Side-chain replacements in a minibinder against a DUF2505 domain-containing protein

The target is a DUF2505 domain-containing protein from Nocardioidaceae.

Target sequence: MKFSFSMSYDAAPDRVYAMLGEPEFREQVCAAGYAVRHNVSLTHSGTGMTVVMDQYLPTRGIPPVAAKFVGEELHIVQTEEWSGPEGASLDIAIPGKPGWVKGAITLAAAGSRTVETITGEVKINVPLVGGKLEKMIEQVIEAAMRNEERVGHSWLDGDR

Starting binder: EEEEEEEERERERVRLMIHVLQRILNAAETSPGEEVLEEHKRLIDIVLDTEDSEAIERFFARLR

Co-folded model of the target and the binder:
Amino acid sequence: MKFSFSMSYDAAPDRVYAMLGEPEFREQVCAAGYAVRHNVSLTHSGTGMTVVMDQYLPTRGIPPVAAKFVGEELHIVQTEEWSGPEGASLDIAIPGKPGWVKGAITLAAAGSRTVETITGEVKINVPLVGGKLEKMIEQVIEAAMRNEERVGHSWLDGDR
Amino acid sequence: EEEEEEEERERERVRLMIHVLQRILNAAETSPGEEVLEEHKRLIDIVLDTEDSEAIERFFARLR
């Protein structure tokens, strides 16, 4: 299943890229998201960078009647490879599970603002329900992006 | 306050999706039987087709 989502920031692309290159920003995104445990590794190289976010997502917060089926955490690893400030490759792995998410990130000026676009594909190799799982994962990805956008707005407004 | 309640409802829905994903992906490792697969399809359909957390709660209440 293919997807495309966009985030908009009231800042020039250089400021947005600088924000994305701050480990503290990545930590704040994970903390404000759904992860109960996370690890951010960010390495600058030339004008590019490599970002790895290792996140463990809890099953808590579900309706009380379903709470008795609380299982293990969902483990995900998000890797971004930025060759420079204009974009990156994106990989979201679910270790040990039959699927993958692969895509690209772009930063583009829109007048005085920046649009960050994430495009990609979700593939889940589970019989009968794989396509439905892909659709569900797409919605989780969008929710995570809306969370990142909100944190980014606050960061760029000076809330650190 | 109404805005905060809507945000919390959406966060709850996302947490439910994460739970369903974890349950089904874990079960896929053991080649679940037909009855389990139908339950998974039903859970996914309800989560995908319903944006109302109260409707989801009513469905889970009936599973008792």

Nothing here was measured: all structures and effects on binding are computational predictions.

For the binder mutant Q22->N + L37->K, predicted binding stays about level. Q22, in the first helix, lies against target T59, G71, E72 and L74 and hydrogen-bonds to the E72 backbone; the shorter asparagine reaches only L74. In the second helix, lysine merely grazes target L128, where leucine rested. These contacts seem dispensable, and the starting design remains the running best.

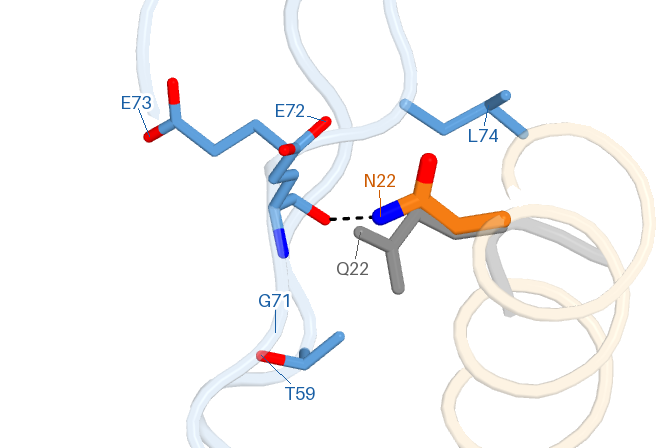
Q22->N beside target T59, G71, E72 and L74, with the old side chain gray, the new one orange and the target blue. The close-ups each come from a single predicted structure, whose polar contacts are dashed; the description keeps to bonds found in a majority of the models.

If M17->L + E57->A is introduced, the predicted verdict is little change. Leucine keeps methionine's nonpolar contacts with target M136 and V140 but gives up Q139, while alanine in the third helix loses glutamate's contact with target P63. Neither replacement is kept.

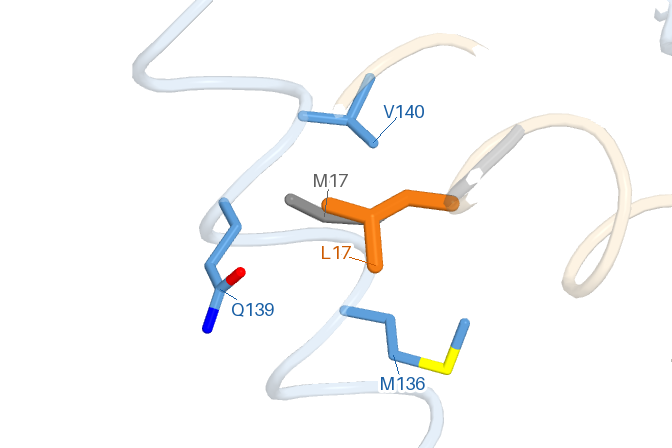
M17->L beside target M136, Q139 and V140.

Consider V14->H + L25->F, which is predicted to worsen binding. In the running best, V14 sits against target Y34 and A143, and L25 against I94 and K97. The mutant cannot be placed reliably on the target, so its contacts are unknown. Either ring may fit poorly where an aliphatic side chain served.

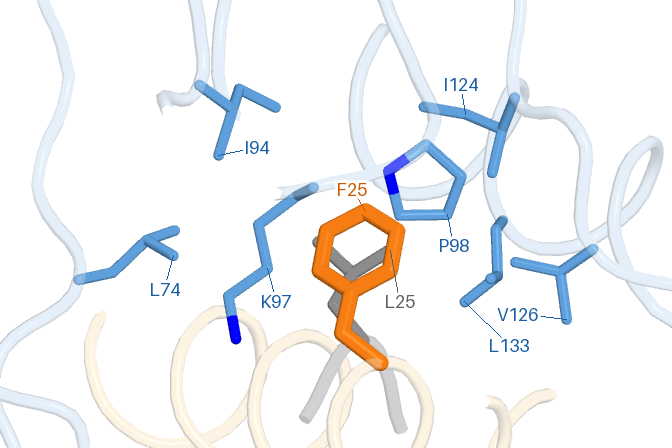
L25->F among target L74, I94, K97 and V126.

With V14->Q + I24->V + A61->V, predicted binding also moves downward, again without a dependable structure. Glutamine brings a polar amide to the site by target Y34, valine shortens the side chain that met target L133, and position 61 previously only brushed target V65. Polarity at 14 is a plausible cost, but the effects cannot be separated.

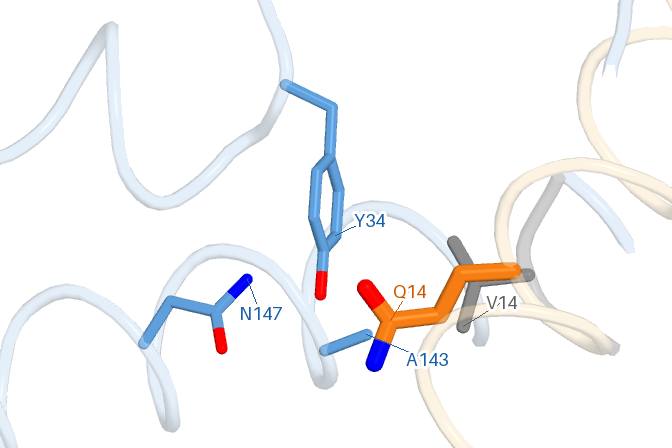
V14->Q beside target Y34, A143 and N147.

If I18->F + I44->Y is introduced, the model expects a large impairment. I18 nestles among target Y34, L57 and L74, and I44, in the second helix, among V129, K132, L133 and M136. No trustworthy binding mode emerges. Both isoleucines are closely surrounded, which suggests that at least one site lacks room for an aromatic ring.

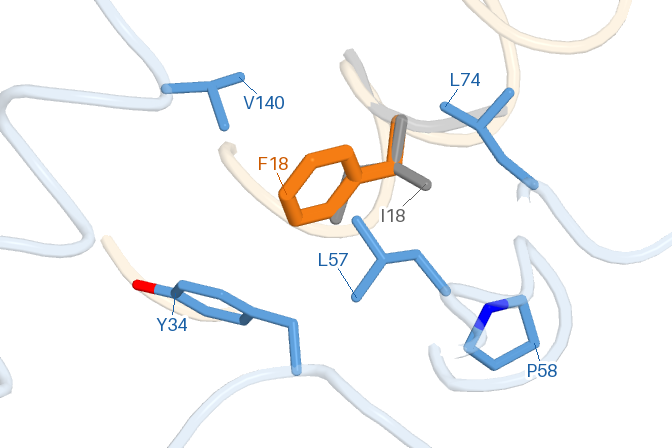
I18->F among target Y34, L57, L74 and V140.

Consider V14->T + L21->Q, which is expected to weaken binding greatly and leaves the binder's placement uncertain. Threonine has valine's shape but presents a hydroxyl to target Y34 and A143, and glutamine replaces a leucine lying against target M136 and I137. Burying polar groups without hydrogen-bond partners is costly and could explain the loss.

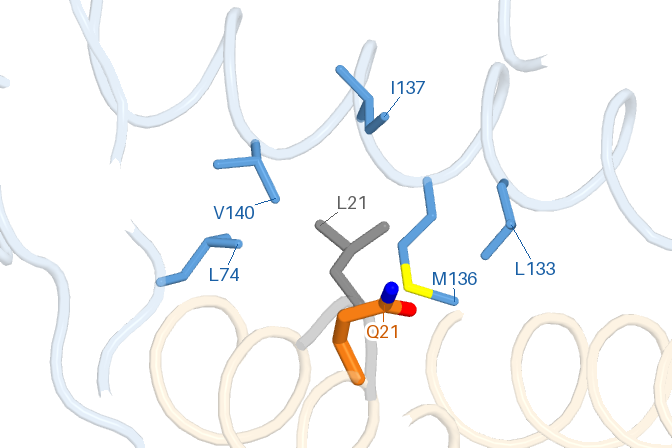
L21->Q, laid onto the earlier design's pose, near target L133, M136, I137 and V140.

For I18->V alone, the predicted direction is flat. The smaller side chain loses target Y34 but retains L57 and L74, and binder R23 gains contact with target F69. The site apparently tolerates a slightly smaller branched residue, but the running best keeps isoleucine.

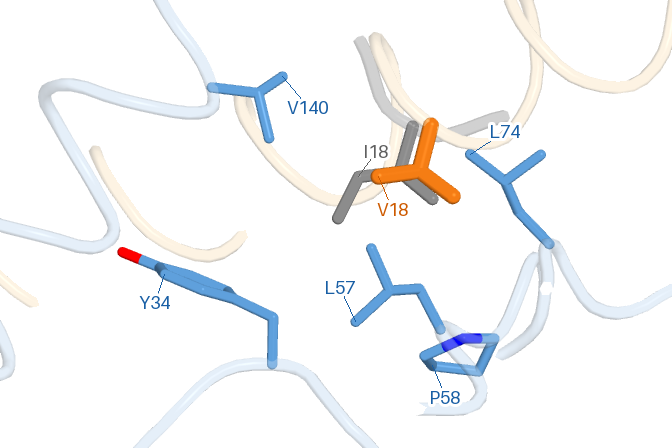
I18->V among target Y34, L57, L74 and V140.

If L25->R + K41->E is introduced, the predicted verdict is severe impairment, with no reliable arrangement of the complex. Arginine would put a positive charge where leucine met target I94 and the likewise positive K97. Glutamate reverses the charge of a second-helix residue that lay against target V129. Either could be responsible, and the starting design still stands.

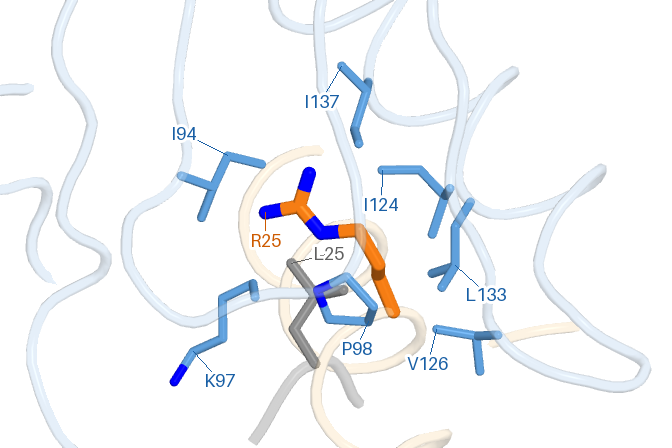
L25->R, laid onto the earlier design's pose, near target I94, K97, V126 and L133.

Consider R13->W + L48->A, which lowers predicted binding. Tryptophan only skims target Q139, to which arginine donated a hydrogen bond. Alanine is too short to hold leucine's contacts with target K135 and M136, and binder L25 also slips from target I94. Both replacements remove an interaction and supply little in return.

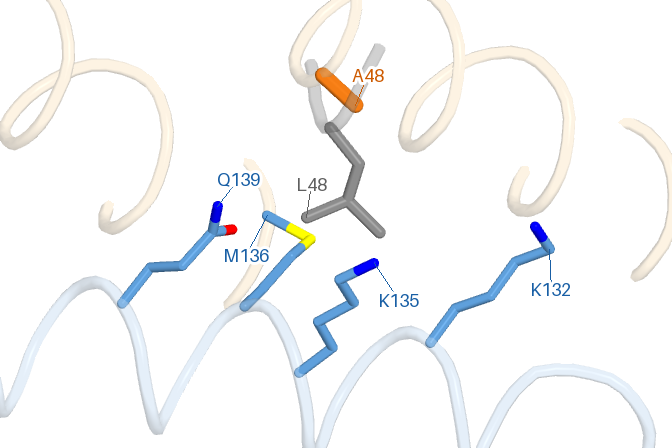
L48->A beside target K132, K135, M136 and Q139.

With M17->K + H19->L, predicted binding moves upward. Lysine loses target V140 but still rests its hydrocarbon stem on M136, and it hydrogen-bonds to Q139 as binder R13 ceases to. Histidine lay against target T59, I62 and F69; leucine settles against F69 and V70, a nonpolar pair that probably suits it. Either replacement may supply the gain, and the mutant becomes the running best.

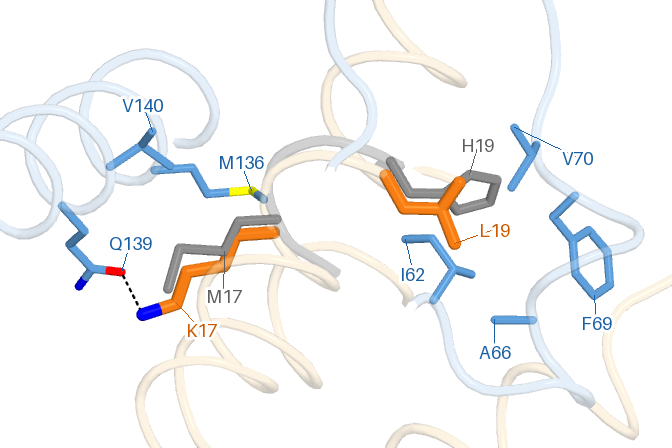
H19->L and M17->K with target F69, V70, M136 and Q139.

If V14->I + R15->L + I24->T is introduced, the modelled verdict is improvement. Isoleucine keeps target Y34 and A143 and extends to V140, plausibly filling the site better than valine. Leucine at 15 retains target Y34 and G61 while giving up T59 and a hydrogen bond to the R60 backbone. Threonine still touches target L133, and binder R23 gains a hydrogen bond to the backbone of target F69. The three replacements share the credit and are carried forward.

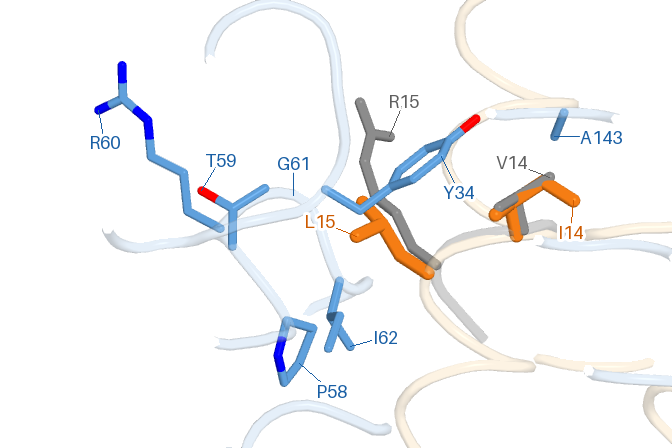
R15->L and V14->I with target Y34, R60, G61 and A143.

Consider L15->Y, which is predicted to worsen binding. Tyrosine adds target P58 and R60 to leucine's contacts with Y34 and G61, but its neighbours rearrange: binder I18 trades target P58 for L74, and L19 leaves A66 and F69 while gaining T59. The ring may disturb nearby packing more than its extra contacts repay, so L15 stays.

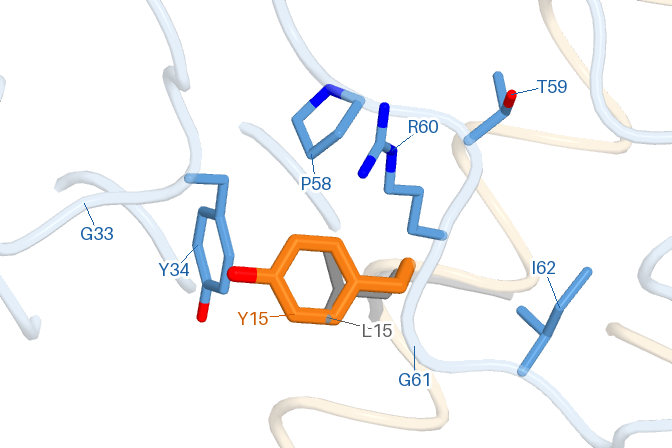
L15->Y beside target Y34, P58, R60 and G61.

For S53->N + L63->I, the predicted direction is upward. Position 53, in the third helix, has no lasting target contact before or after, and position 63, near the binder's end, touches target F69 with either side chain. A like-charge approach between binder E29 and target E72 disappears, but the contacts offer no clear explanation. This mutant is the new running best.

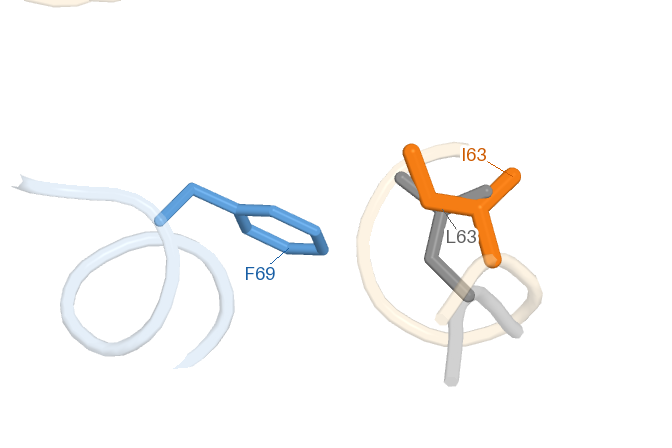
L63->I beside target F69.

If L48->F + R64->K is introduced, binding is expected to suffer. Phenylalanine meets the same target residues as leucine, K132, K135 and M136. The terminal lysine just brushes target F69 and no longer sits near the like-charged K68, as arginine did. The contacts do not account for the decline, and the pair is dropped.

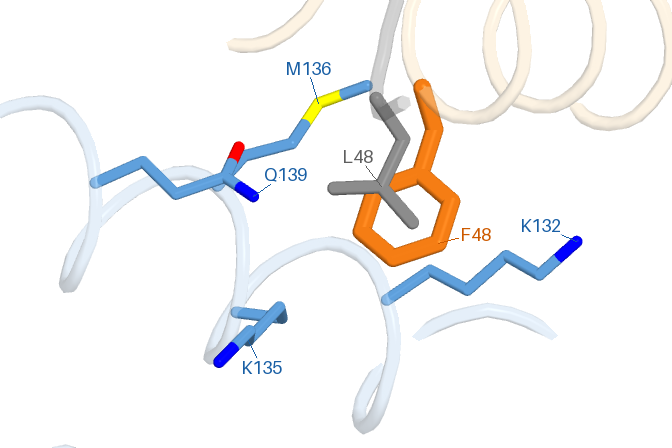
L48->F beside target K132, K135, M136 and Q139.

Consider E1->G, which improves predicted binding. Neither residue makes a steady contact with the target. The replacement removes a negative charge from the binder's acidic, presumably flexible start, but the interface does not explain the gain. Glycine joins the running best.

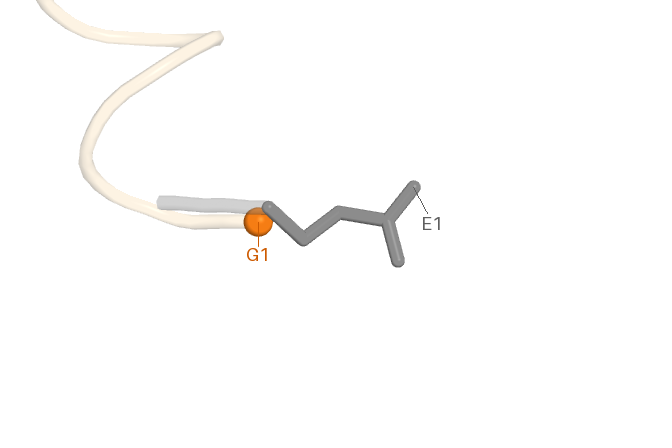
E1->G, with no target residue close enough to be drawn.

With L48->N + A61->V, predicted binding moves downward. L48 lies along target K132, K135 and M136, and its backbone hydrogen-bonds to Q139; asparagine only grazes M136 and Q139. Valine at 61 reaches target F69, but binder L19 and R23 stop packing against that ring. Lost nonpolar cover at 48 and competition for F69 are both possible causes, and neither replacement is retained.

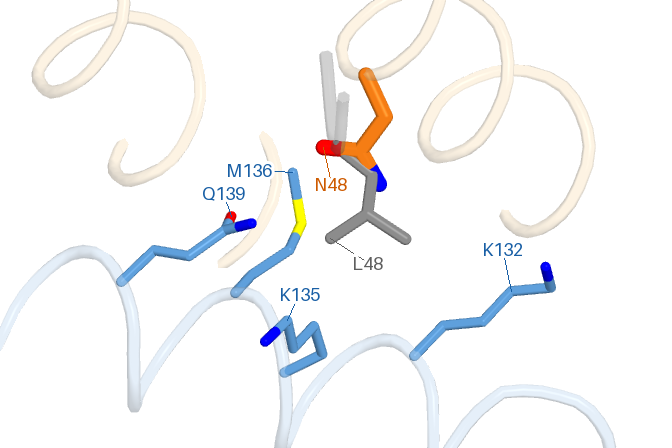
L48->N beside target K132, K135, M136 and Q139.

If E54->D + R62->S is introduced, the predicted verdict is essentially no change. Both third-helix positions stay clear of the target. Elsewhere, binder E34 gains target L128, while L48 loses its hydrogen bond to target Q139 and D49 its salt bridge to target K135. The running best is unchanged.

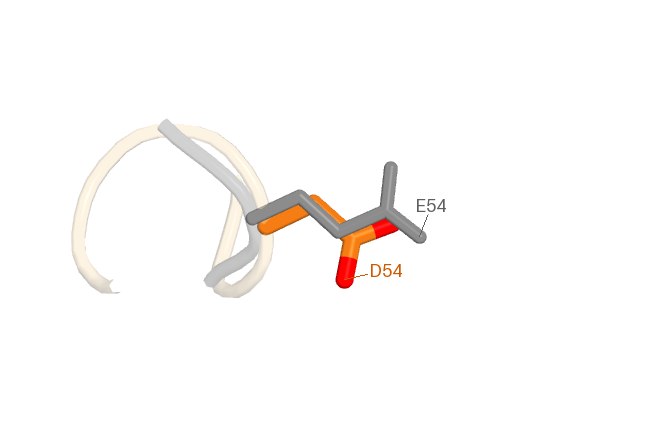
E54->D, with no target residue near enough to be shown.

Consider Q22->F + T24->I, which is predicted to weaken binding greatly. Phenylalanine spreads over target P58 and G71 through L74, but cannot make glutamine's hydrogen bonds to the G71 and E72 backbone. Binder R11 and R23 also lose hydrogen bonds, to the backbone of target A32 and F69. Isoleucine touches target L133, as threonine does and as it did in earlier designs, so suspicion falls on the ring. Since asparagine at 22 was tolerated without such bonds, bulk against a polar backbone seems the likelier problem.

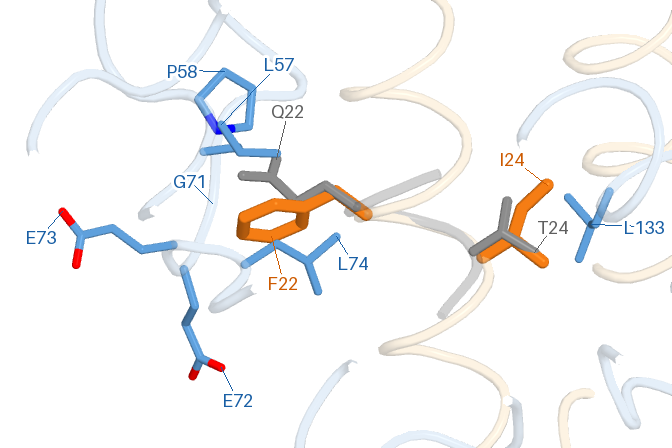
Q22->F and T24->I with target G71, E72, L74 and L133.

The best design overall carries E1->G + V14->I + R15->L + M17->K + H19->L + I24->T + S53->N + L63->I. It is predicted to bind far better than the starting design, and its interface is modelled with confidence.

Final binder: GEEEEEEERERERILLKILVLQRTLNAAETSPGEEVLEEHKRLIDIVLDTEDNEAIERFFARIR

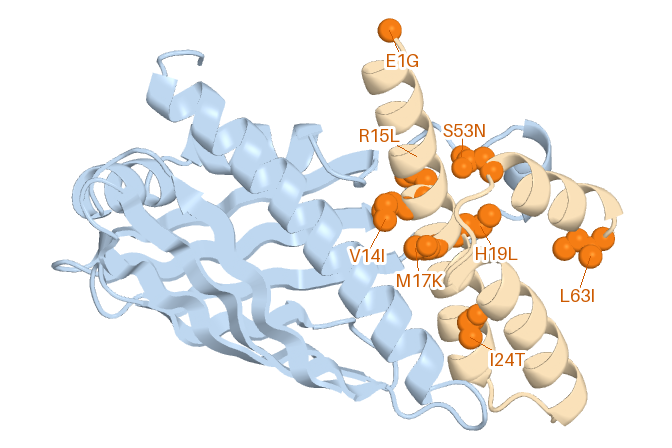
The final complex, with the target pale blue, the binder pale orange and the side chains that differ from the start as orange spheres.

The predictions favor a first helix that presents medium-sized aliphatic side chains: I14, L15 and I18 around target Y34, L19 against F69 and V70, L21 against L133, M136 and I137, and L25 against L74 and K97. The second helix adds I44 and L48 along the target stretch from V129 to M136, and binder F60 and I63 close over target F69.

Around this core, the favored design places polar groups where they have partners. Binder R11, Q22 and R23 hydrogen-bond to the target backbone, K17 to Q139 and N26 to K97, while E29, D45 and D49 form salt bridges with target K97, K132 and K135, respectively. Some of these can be lost at little predicted cost.

The predictions disfavor tyrosine at 15 and, less certainly because they were tried only alongside other replacements, aromatic rings at 18, 22, 25, 44 and 48, polar or charged residues at 14, 21, 25 and 48, and alanine at 48. On this target, a close aliphatic fit is expected to serve better than a larger side chain that touches more residues.